# Editing an antibody Fv against a Bacteroidota nitroreductase

The binder covers a patch where two helical stretches of the target meet at a short loop, a surface that mixes hydrophobic and charged side chains. The target is an oxygen-insensitive NAD(P)H nitroreductase from Bacteroidota, possibly one domain of it, and the binder is an antibody Fv. All structures and binding effects here come from computation, with nothing measured in the lab.

Target sequence: MNFLDLAKRRYATKKYDATKKISAAQIEELKAIIRLSPSSINSQPWKFTFVTNEKVKAKLAAQSYTNENSINDVGLVVVFSVMEDIEHFEARNISILPEGWIKGFYEPLVRARGEQATKSWMENQVYLSLGYFLSACISLGLDATPMEGIDRQAYKAILGQEGYAPLFVVTVGYADHTDTAHPTVSPKTRFELEEIIESI

Starting design: VH: QVQLQQSGAELVKPGASVKISCKASGVTFKYGSINWVKQRPGKGLEWIGQIAPEFGITNYNGKFKGKATLTADKSSSTAYMQLSSLSSEDSAVYFCARIDFRKLESRMTYWGQGTSVTVSS VL: DIQMTQTTSSLSASLGDRVTISCRASQDIYDFLNWYQQKPDGTVKLLIYYADNLQSGVPSRFSGSGSGTDYSLTISNLEQEDIATYFCQQTYDYPKTFGGGTKLEIK

Folding the sequences together gives this model.
Amino acid sequence: MNFLDLAKRRYATKKYDATKKISAAQIEELKAIIRLSPSSINSQPWKFTFVTNEKVKAKLAAQSYTNENSINDVGLVVVFSVMEDIEHFEARNISILPEGWIKGFYEPLVRARGEQATKSWMENQVYLSLGYFLSACISLGLDATPMEGIDRQAYKAILGQEGYAPLFVVTVGYADHTDTAHPTVSPKTRFELEEIIESI
Amino acid sequence: QVQLQQSGAELVKPGASVKISCKASGVTFKYGSINWVKQRPGKGLEWIGQIAPEFGITNYNGKFKGKATLTADKSSSTAYMQLSSLSSEDSAVYFCARIDFRKLESRMTYWGQGTSVTVSS
Amino acid sequence: DIQMTQTTSSLSASLGDRVTISCRASQDIYDFLNWYQQKPDGTVKLLIYYADNLQSGVPSRFSGSGSGTDYSLTISNLEQEDIATYFCQQTYDYPKTFGGGTKLEIK
Repeated sequence: MNFLDLAKRRYATKKYDATKKISAAQIEELKAIIRLSPSSINSQPWKFTFVTNEKVKAKLAAQSYTNENSINDVGLVVVFSVMEDIEHFEARNISILPEGWIKGFYEPLVRARGEQATKSWMENQVYLSLGYFLSACISLGLDATPMEGIDRQAYKAILGQEGYAPLFVVTVGYADHTDTAHPTVSPKTRFELEEIIESI
Repeated sequence: QVQLQQSGAELVKPGASVKISCKASGVTFKYGSINWVKQRPGKGLEWIGQIAPEFGITNYNGKFKGKATLTADKSSSTAYMQLSSLSSEDSAVYFCARIDFRKLESRMTYWGQGTSVTVSS
Repeated sequence: DIQMTQTTSSLSASLGDRVTISCRASQDIYDFLNWYQQKPDGTVKLLIYYADNLQSGVPSRFSGSGSGTDYSLTISNLEQEDIATYFCQQTYDYPKTFGGGTKLEIK
């Protein structure tokens, strides 16, 4: 199946079949894939927390506003987090890069713009990995939905996560055949090609 | 006072392996890397690779991938380089040198005394 | 790999002379170049980093210059203790390659 077909098939799944769970083999494959996510200058300012434990999932679900049912119903949720401390990020991740990348790109184009701009740039890398991950999920026949509607501080506390800040969570499972968000019931809508794409 | 103390000279046979050490004192491995450099007799310096022991991260010169293996023991502040499948081309003095990451600079400020490895038939 | 060339392998000079040692990169390295001194006993120390910055504790008679592909180390007022082999190194990209070295001797 080509990727255009996969792009048409995936959607923001709203109802999951709680009787179908992602397999351990699929989970291990997703871990291997997400590790290969691209990032600007290979900066990798991320941590991915794979949660299958039902008690932990239930705690996360309770802190996810309207996303509670989806989190409880899937076999896997993945919490996407970004490194909190710029100095630690620099020492651990940036300092091992070639000096030309550090002095030619990171310092003048990222760090010189200030702390807030640097943190935003790090978050952008985590969102880049999200696009990569969603594609991996549909390529394995899995339905996945990214959700920003979470209590980030509560997630951090539940996970016991030091040095990283949760940004969003992804549910990974199988869509329920009665899900009215499915494209056969609710067609995907996008702006027209000529409104968002140009060729020069 | 930062010092890098390397293990002593090695005389080894072709095909064998050798492991040399570099012990750091006056500094921890935090926010730094240990780099390894080869110098054949009468020749220049070659960068082999580096290890950032705090994080267990390594970078290798592709020429030495498969030849050199870099490891470290944080508790003893000691880095190691293992050379495998030794041949006469591996006879050299091997240096360790430390880079401090504090200002994102790639300069080898502190050097060990060197370890001579001689591969003889 | 970026190749670093020191075309002069050996250089003779007199005490008090001004000596210049050259280093050329196979591509632009944007001043990411260091200079090291190796004494006859084999000990190595850093002299210059980022093309022209003097390392702490290094005598001010040492200086670095250059840009692009062409770099130089200058020793003004040569002293006996400056007898050594001098190496350039680029740190712009991996692997961090060294020049072949220039051995400095007293006439």

Numbering is sequential along each chain. Binder residues are marked HC for the heavy chain or LC for the light chain, and unmarked residues belong to the target. Each mutant is made from the best design so far and compared with it.

## HC Lys103→Arg

What does exchanging one positive side chain for another do in CDR-H3?

HC Lys103→Arg comes out level in the prediction, and the starting design stays. Both residues hydrogen-bond through their backbone to the target's Lys103. A backbone bond does not need a particular side chain, which may be why the exchange matters so little.

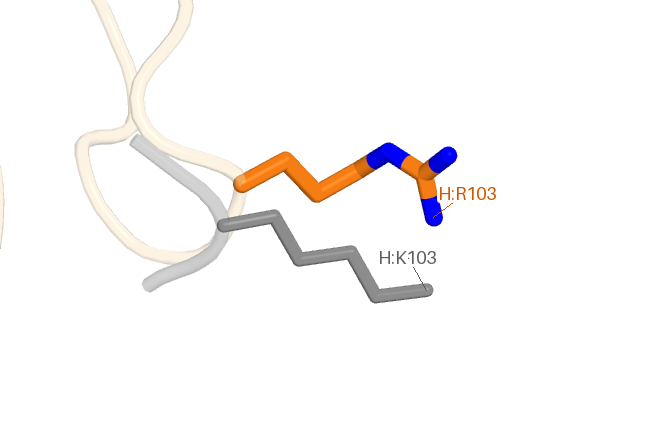
HC Lys103→Arg, with no target residue near enough to draw; close-ups show the old side chain in gray, the new one in orange and target residues in blue. In every panel, a dashed line is a polar contact in that particular model; the description keeps to bonds found in a majority of the models.

## HC Phe101→Leu + HC Lys103→Glu

How does CDR-H3 respond to a smaller hydrophobic residue and a reversed charge?

The prediction puts this mutant about even with the starting design, so neither edit is kept. HC Phe101 rests against Ser95 and Ile96, and HC Lys103 supplies the backbone bond. Leucine preserves the greasy character of the first position, while glutamate makes the second negative. The mutant cannot be placed reliably on the target, so contacts cannot explain the tie.

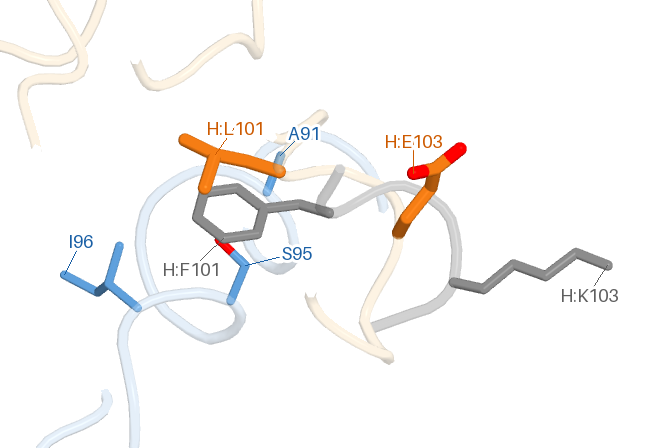
HC Phe101→Leu + HC Lys103→Glu, with the target's Ala91, Ser95 and Ile96.

## HC Ser106→Arg

What happens when an arginine is placed beside the target's Glu99?

HC Ser106→Arg comes out behind in the prediction and is dropped. The small CDR-H3 serine lies against Glu99, and an arginine could in principle form a salt bridge there. No dependable binding arrangement emerges, however. The long, charged side chain may be hard to accommodate so near the hydrophobic Leu97 and Ile102.

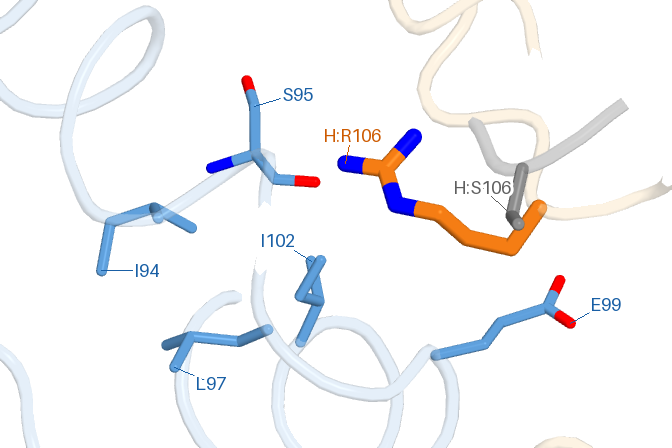
HC Ser106→Arg, with the target's Ile94, Ser95, Leu97, Glu99 and Ile102.

## HC Ile57→Tyr + HC Leu104→Asp

What follows when two aliphatic contacts become a ring and an acid?

This pair falls behind in the prediction, leaving the starting design in place. HC Ile57 in CDR-H2 touches Ile96, and HC Leu104 in CDR-H3 touches Ser95 and Ile102. The mutant's position is uncertain. Aspartate would bring a negative charge against Ile102 and near Glu90 and Glu107, a plausible cost, but the bulkier tyrosine could also be responsible.

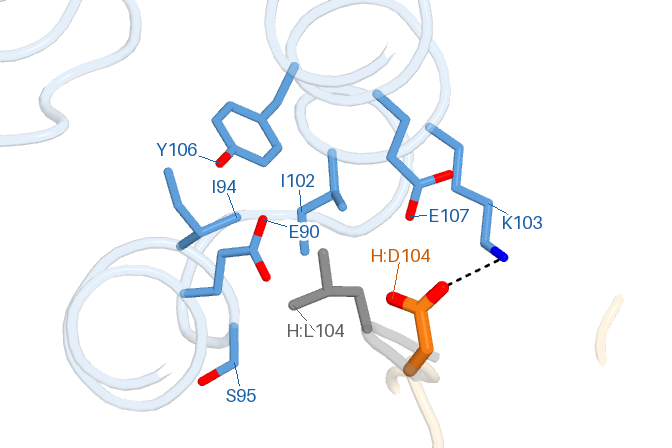
HC Leu104→Asp, with target residues including Glu90, Ile94, Ser95, Ile102 and Glu107.

## HC Ala52→Val + LC Thr91→Ile

What comes of adding hydrophobic bulk in both CDR-H2 and CDR-L3?

In the prediction the mutant ends up behind, and both edits are set aside. HC Ala52 only grazes Ile96. LC Thr91 holds Glu99 with a backbone-to-backbone hydrogen bond and a second hydrogen bond. Isoleucine is branched like threonine but has no hydroxyl, so it may leave the glutamate short of a polar partner. That is a guess, since the mutant has no trustworthy placement and the valine is not tested alone.

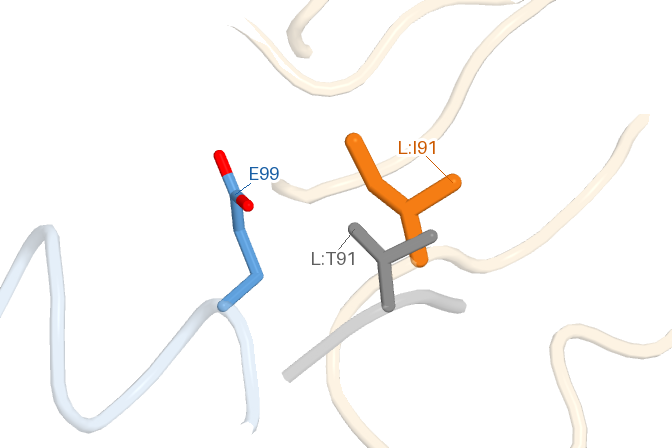
LC Thr91→Ile, with the target's Glu99.

## LC Phe32→Ile

How does the design fare with a branched side chain in place of the CDR-L1 ring?

LC Phe32→Ile comes out far ahead in the prediction and becomes the best design so far. The phenylalanine lies across Glu99, Gly100 and Lys103, whereas isoleucine touches only Glu99 and Lys103. Glycine has no side chain, so a ring over Gly100 sits close to the helix backbone and may crowd it.

CDR-H3 contacts shift too. HC Leu104 gains Glu107 and loses Ser95, HC Phe101 leaves Ile96, and the backbone bond from HC Lys103 disappears. With so much lost, the predicted gain probably reflects a better overall fit.

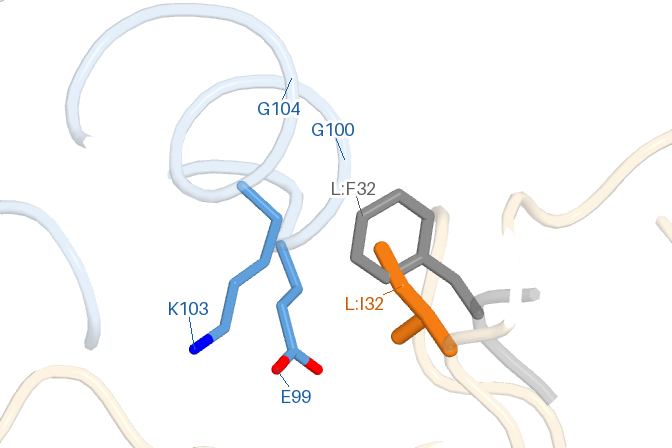
LC Phe32→Ile, with the target's Glu99, Gly100, Lys103 and Gly104.

## HC Ala52→Leu + HC Ser106→Ile

What do larger aliphatic residues do at two small heavy-chain positions?

Together they come out ahead in the prediction, and both are carried forward. HC Ala52 merely brushes Ser95 in the preceding design, while the leucine reaches Ile96 in the target's loop. HC Ile106 keeps the serine's contact with Glu99 and adds Ile102. Each edit brings a hydrophobic side chain against a target isoleucine, which likely buries more nonpolar surface, though their separate contributions are unknown.

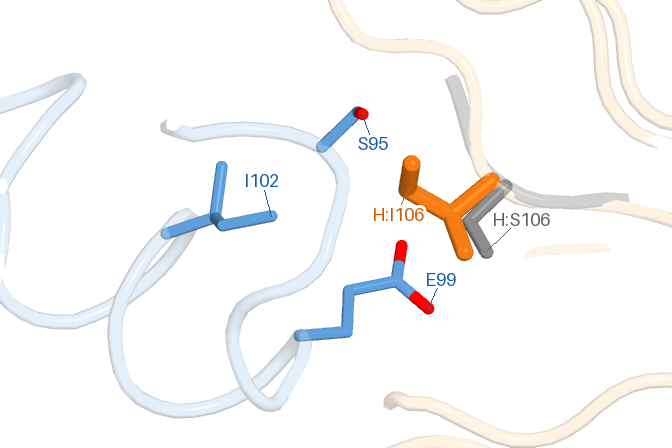
HC Ser106→Ile, with the target's Ser95, Glu99 and Ile102.

## LC Asn53→Lys

Does a positive charge in CDR-L2 change anything?

LC Asn53→Lys leaves the prediction essentially unchanged and is not adopted. Neither residue makes a lasting contact with the target, so the charge has no evident partner. Elsewhere, LC Tyr94 loses its contact with Leu97, at no apparent cost.

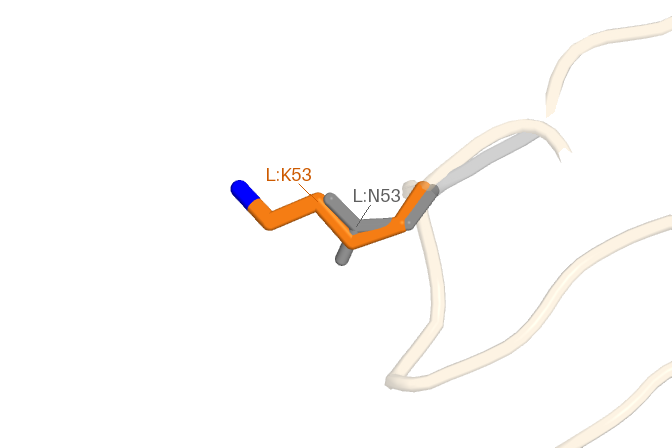
LC Asn53→Lys, with no target residue within drawing range.

## HC Phe101→Val + LC Asp31→Asn

What is the effect of shrinking a CDR-H3 ring while removing a CDR-L1 charge?

This mutant moves ahead in the prediction and takes over as the best design so far. HC Phe101 touches Ser95, but the smaller valine touches both Ala91 and Ser95. HC Leu104 also regains Ser95 while letting go of Glu107. A compact side chain may let CDR-H3 settle against these small helix residues. LC position 31 has no stable target contact before or after, yet an indirect effect of the lost charge cannot be excluded.

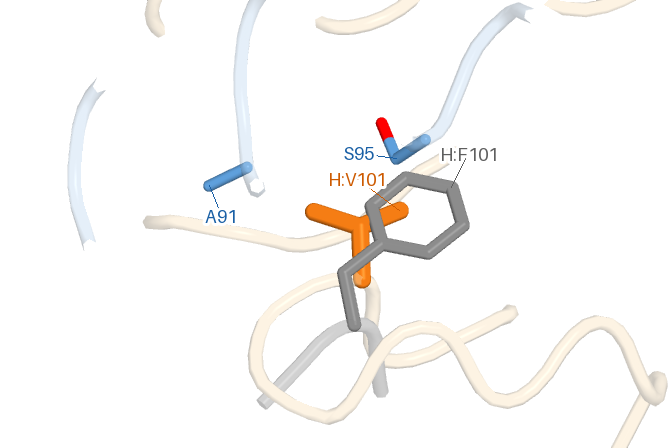
HC Phe101→Val, with the target's Ala91 and Ser95.

## HC Phe55→Gln + HC Val101→Asp

How do polar side chains fare opposite the helix that carries Ala91?

The prediction places this mutant far behind, and it is discarded. HC Phe55 in CDR-H2 spreads over His88, Ala91 and Arg92, with HC Val101 nearby on Ala91 and Ser95. Glutamine gives up the flat ring, and aspartate puts a charge where a nonpolar group sat. The mutant's binding geometry is unresolved, but losing the hydrophobic cover over Ala91 is a reasonable explanation. Either edit or both could be at fault.

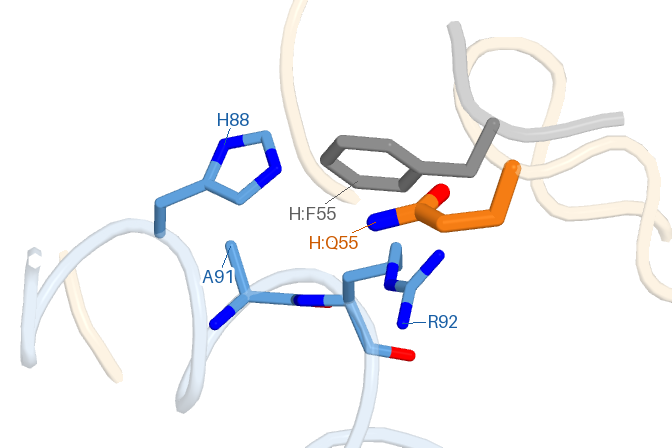
HC Phe55→Gln laid onto the earlier design's pose, with the target's His88, Ala91 and Arg92.

## HC Tyr31→Phe + LC Ile32→Tyr

What happens when CDR-H1 loses a hydroxyl and CDR-L1 gains a phenol ring?

These edits come out far behind in the prediction, so the best design so far stands. HC Tyr31 touches Ala91, and its replacement finds no consistent contact. LC Tyr32 covers Glu99, Gly100 and Lys103, as the original phenylalanine did. HC Ile57 trades Ile96 for Arg92, and LC Asp93 picks up Pro98. A ring over Gly100 may again be disturbing the fit, although the heavy-chain edit could share the blame.

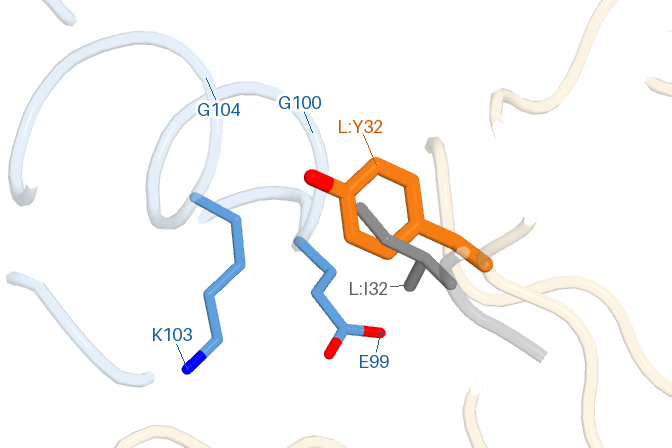
LC Ile32→Tyr, with the target's Glu99, Gly100, Lys103 and Gly104.

## LC Ile32→Lys + LC Tyr92→Arg

What do two positive light-chain residues do near Glu99?

Far behind is where the prediction puts them, and neither is retained. LC Ile32 contacts Glu99 and Lys103. LC Tyr92 in CDR-L3 lies against Gly100 and bonds backbone to backbone with Glu99 and Gly100. No reliable placement is found for the mutant. The flexible, charged replacements may spoil this close fit, and the target's Lys103 could repel them even though Glu99 offers an opposite charge.

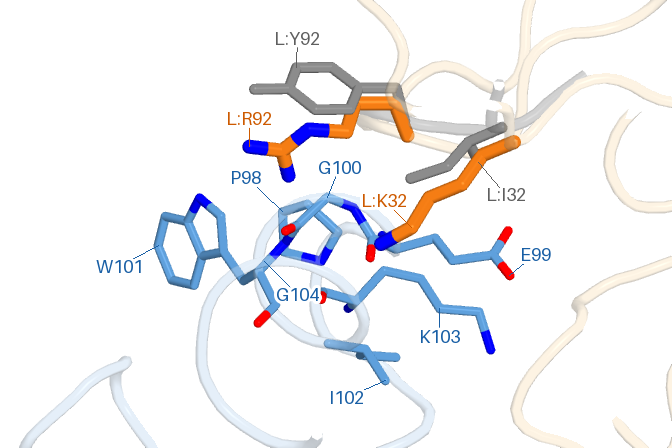
LC Tyr92→Arg + LC Ile32→Lys laid onto the earlier design's pose, with the target's Pro98 through Gly104.

## HC Phe55→Tyr + HC Ile106→Arg

How does the interface take two new hydrogen-bond donors?

The mutant comes out behind in the prediction and is not kept. HC Tyr55 hydrogen-bonds to His88 and still touches His88 and Arg92, but loses the phenylalanine's contact with Ala91. HC Arg106 stays against Glu99, like the isoleucine, and bonds to the backbone of Ser95. HC Leu104 loses Ser95. The new bonds may not repay the lost packing and the cost of stripping water from polar groups. Arginine here also trailed serine when tried alone, which makes it a suspect without clearing the tyrosine.

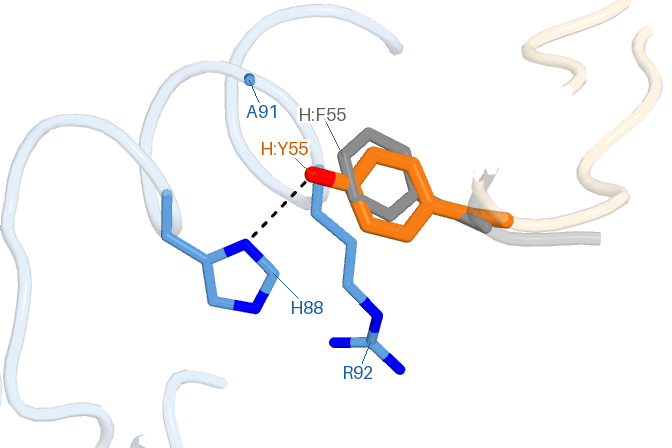
HC Phe55→Tyr, with the target's His88, Ala91 and Arg92.

## HC Val101→Phe + LC Ile32→Tyr

What results from putting aromatic rings back in both CDR-H3 and CDR-L1?

This combination lands far behind in the prediction and is dropped. HC Phe101 touches Ala91 and Ser95, just as valine does, and LC Tyr32 adds Gly100 to the isoleucine's Glu99 and Lys103. HC Tyr31 gains Glu87, HC Leu104 gains Glu107, and LC Thr91 presses against Glu99. However, HC Ile57 loses Ile96, and HC Leu104 loses Ile94 and Ser95.

The rings seem to shift the binder off hydrophobic contacts. Both mutants with LC Tyr32 lose heavily in the prediction and give up the HC Ile57 contact with Ile96, which points to that edit, though neither isolates it.

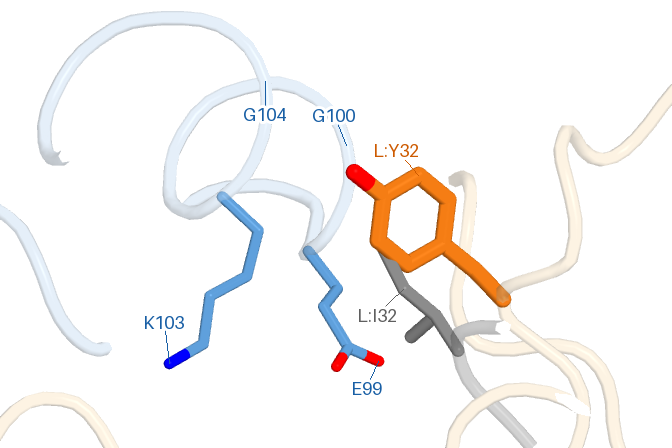
LC Ile32→Tyr, with the target's Glu99, Gly100, Lys103 and Gly104.

## The final design

The best design overall carries HC Ala52→Leu + HC Phe101→Val + HC Ser106→Ile + LC Asp31→Asn + LC Phe32→Ile. It comes out far ahead of the start in the prediction, and its interface is modelled with confidence.

Final sequence: VH: QVQLQQSGAELVKPGASVKISCKASGVTFKYGSINWVKQRPGKGLEWIGQILPEFGITNYNGKFKGKATLTADKSSSTAYMQLSSLSSEDSAVYFCARIDVRKLEIRMTYWGQGTSVTVSS VL: DIQMTQTTSSLSASLGDRVTISCRASQDIYNILNWYQQKPDGTVKLLIYYADNLQSGVPSRFSGSGSGTDYSLTISNLEQEDIATYFCQQTYDYPKTFGGGTKLEIK

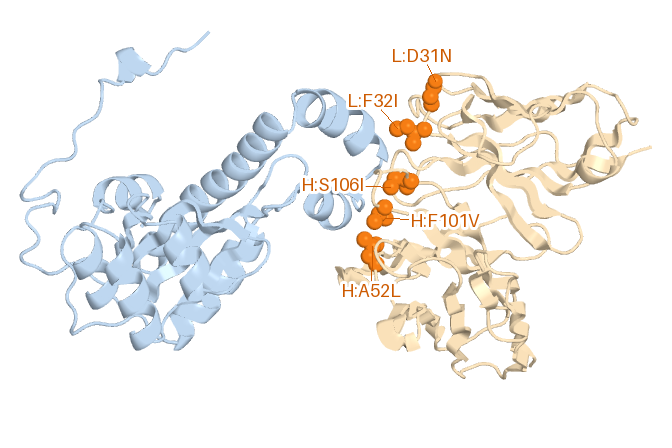
The whole final complex, with the target in pale blue, the binder in pale orange and the side chains that differ from the start as orange spheres.

## What does this target want from a binder?

The predictions favor mostly hydrophobic cover over the two helical stretches and their connecting loop. HC Phe55 spans His88, Ala91 and Arg92, with HC Tyr31 also on Ala91 and a compact HC Val101 on Ala91 and Ser95. HC Leu52 and HC Ile57 meet Ile96. HC Leu104 bridges both helices, touching Glu90, Ile94, Ser95, Ile102 and Tyr106.

Around Glu99, the predictions favor branched aliphatic residues at HC 106 and LC 32, the latter having the clearest support from a single edit. CDR-L3 supplies the hydrogen bonds: LC Thr91 to Glu99, LC Tyr92 to the backbone of Glu99 and Gly100, and LC Tyr94 to the backbone of Ile96. LC Tyr94 also rests along the loop from Ile96 to Pro98.

The predictions disfavor an aromatic ring at LC 32 and arginine at HC 106. Evidence from paired edits, which is less certain, also argues against making HC 55, HC 101 or HC 104 polar or acidic, removing the hydroxyl at LC 91, and placing positive charges at LC 32 and LC 92.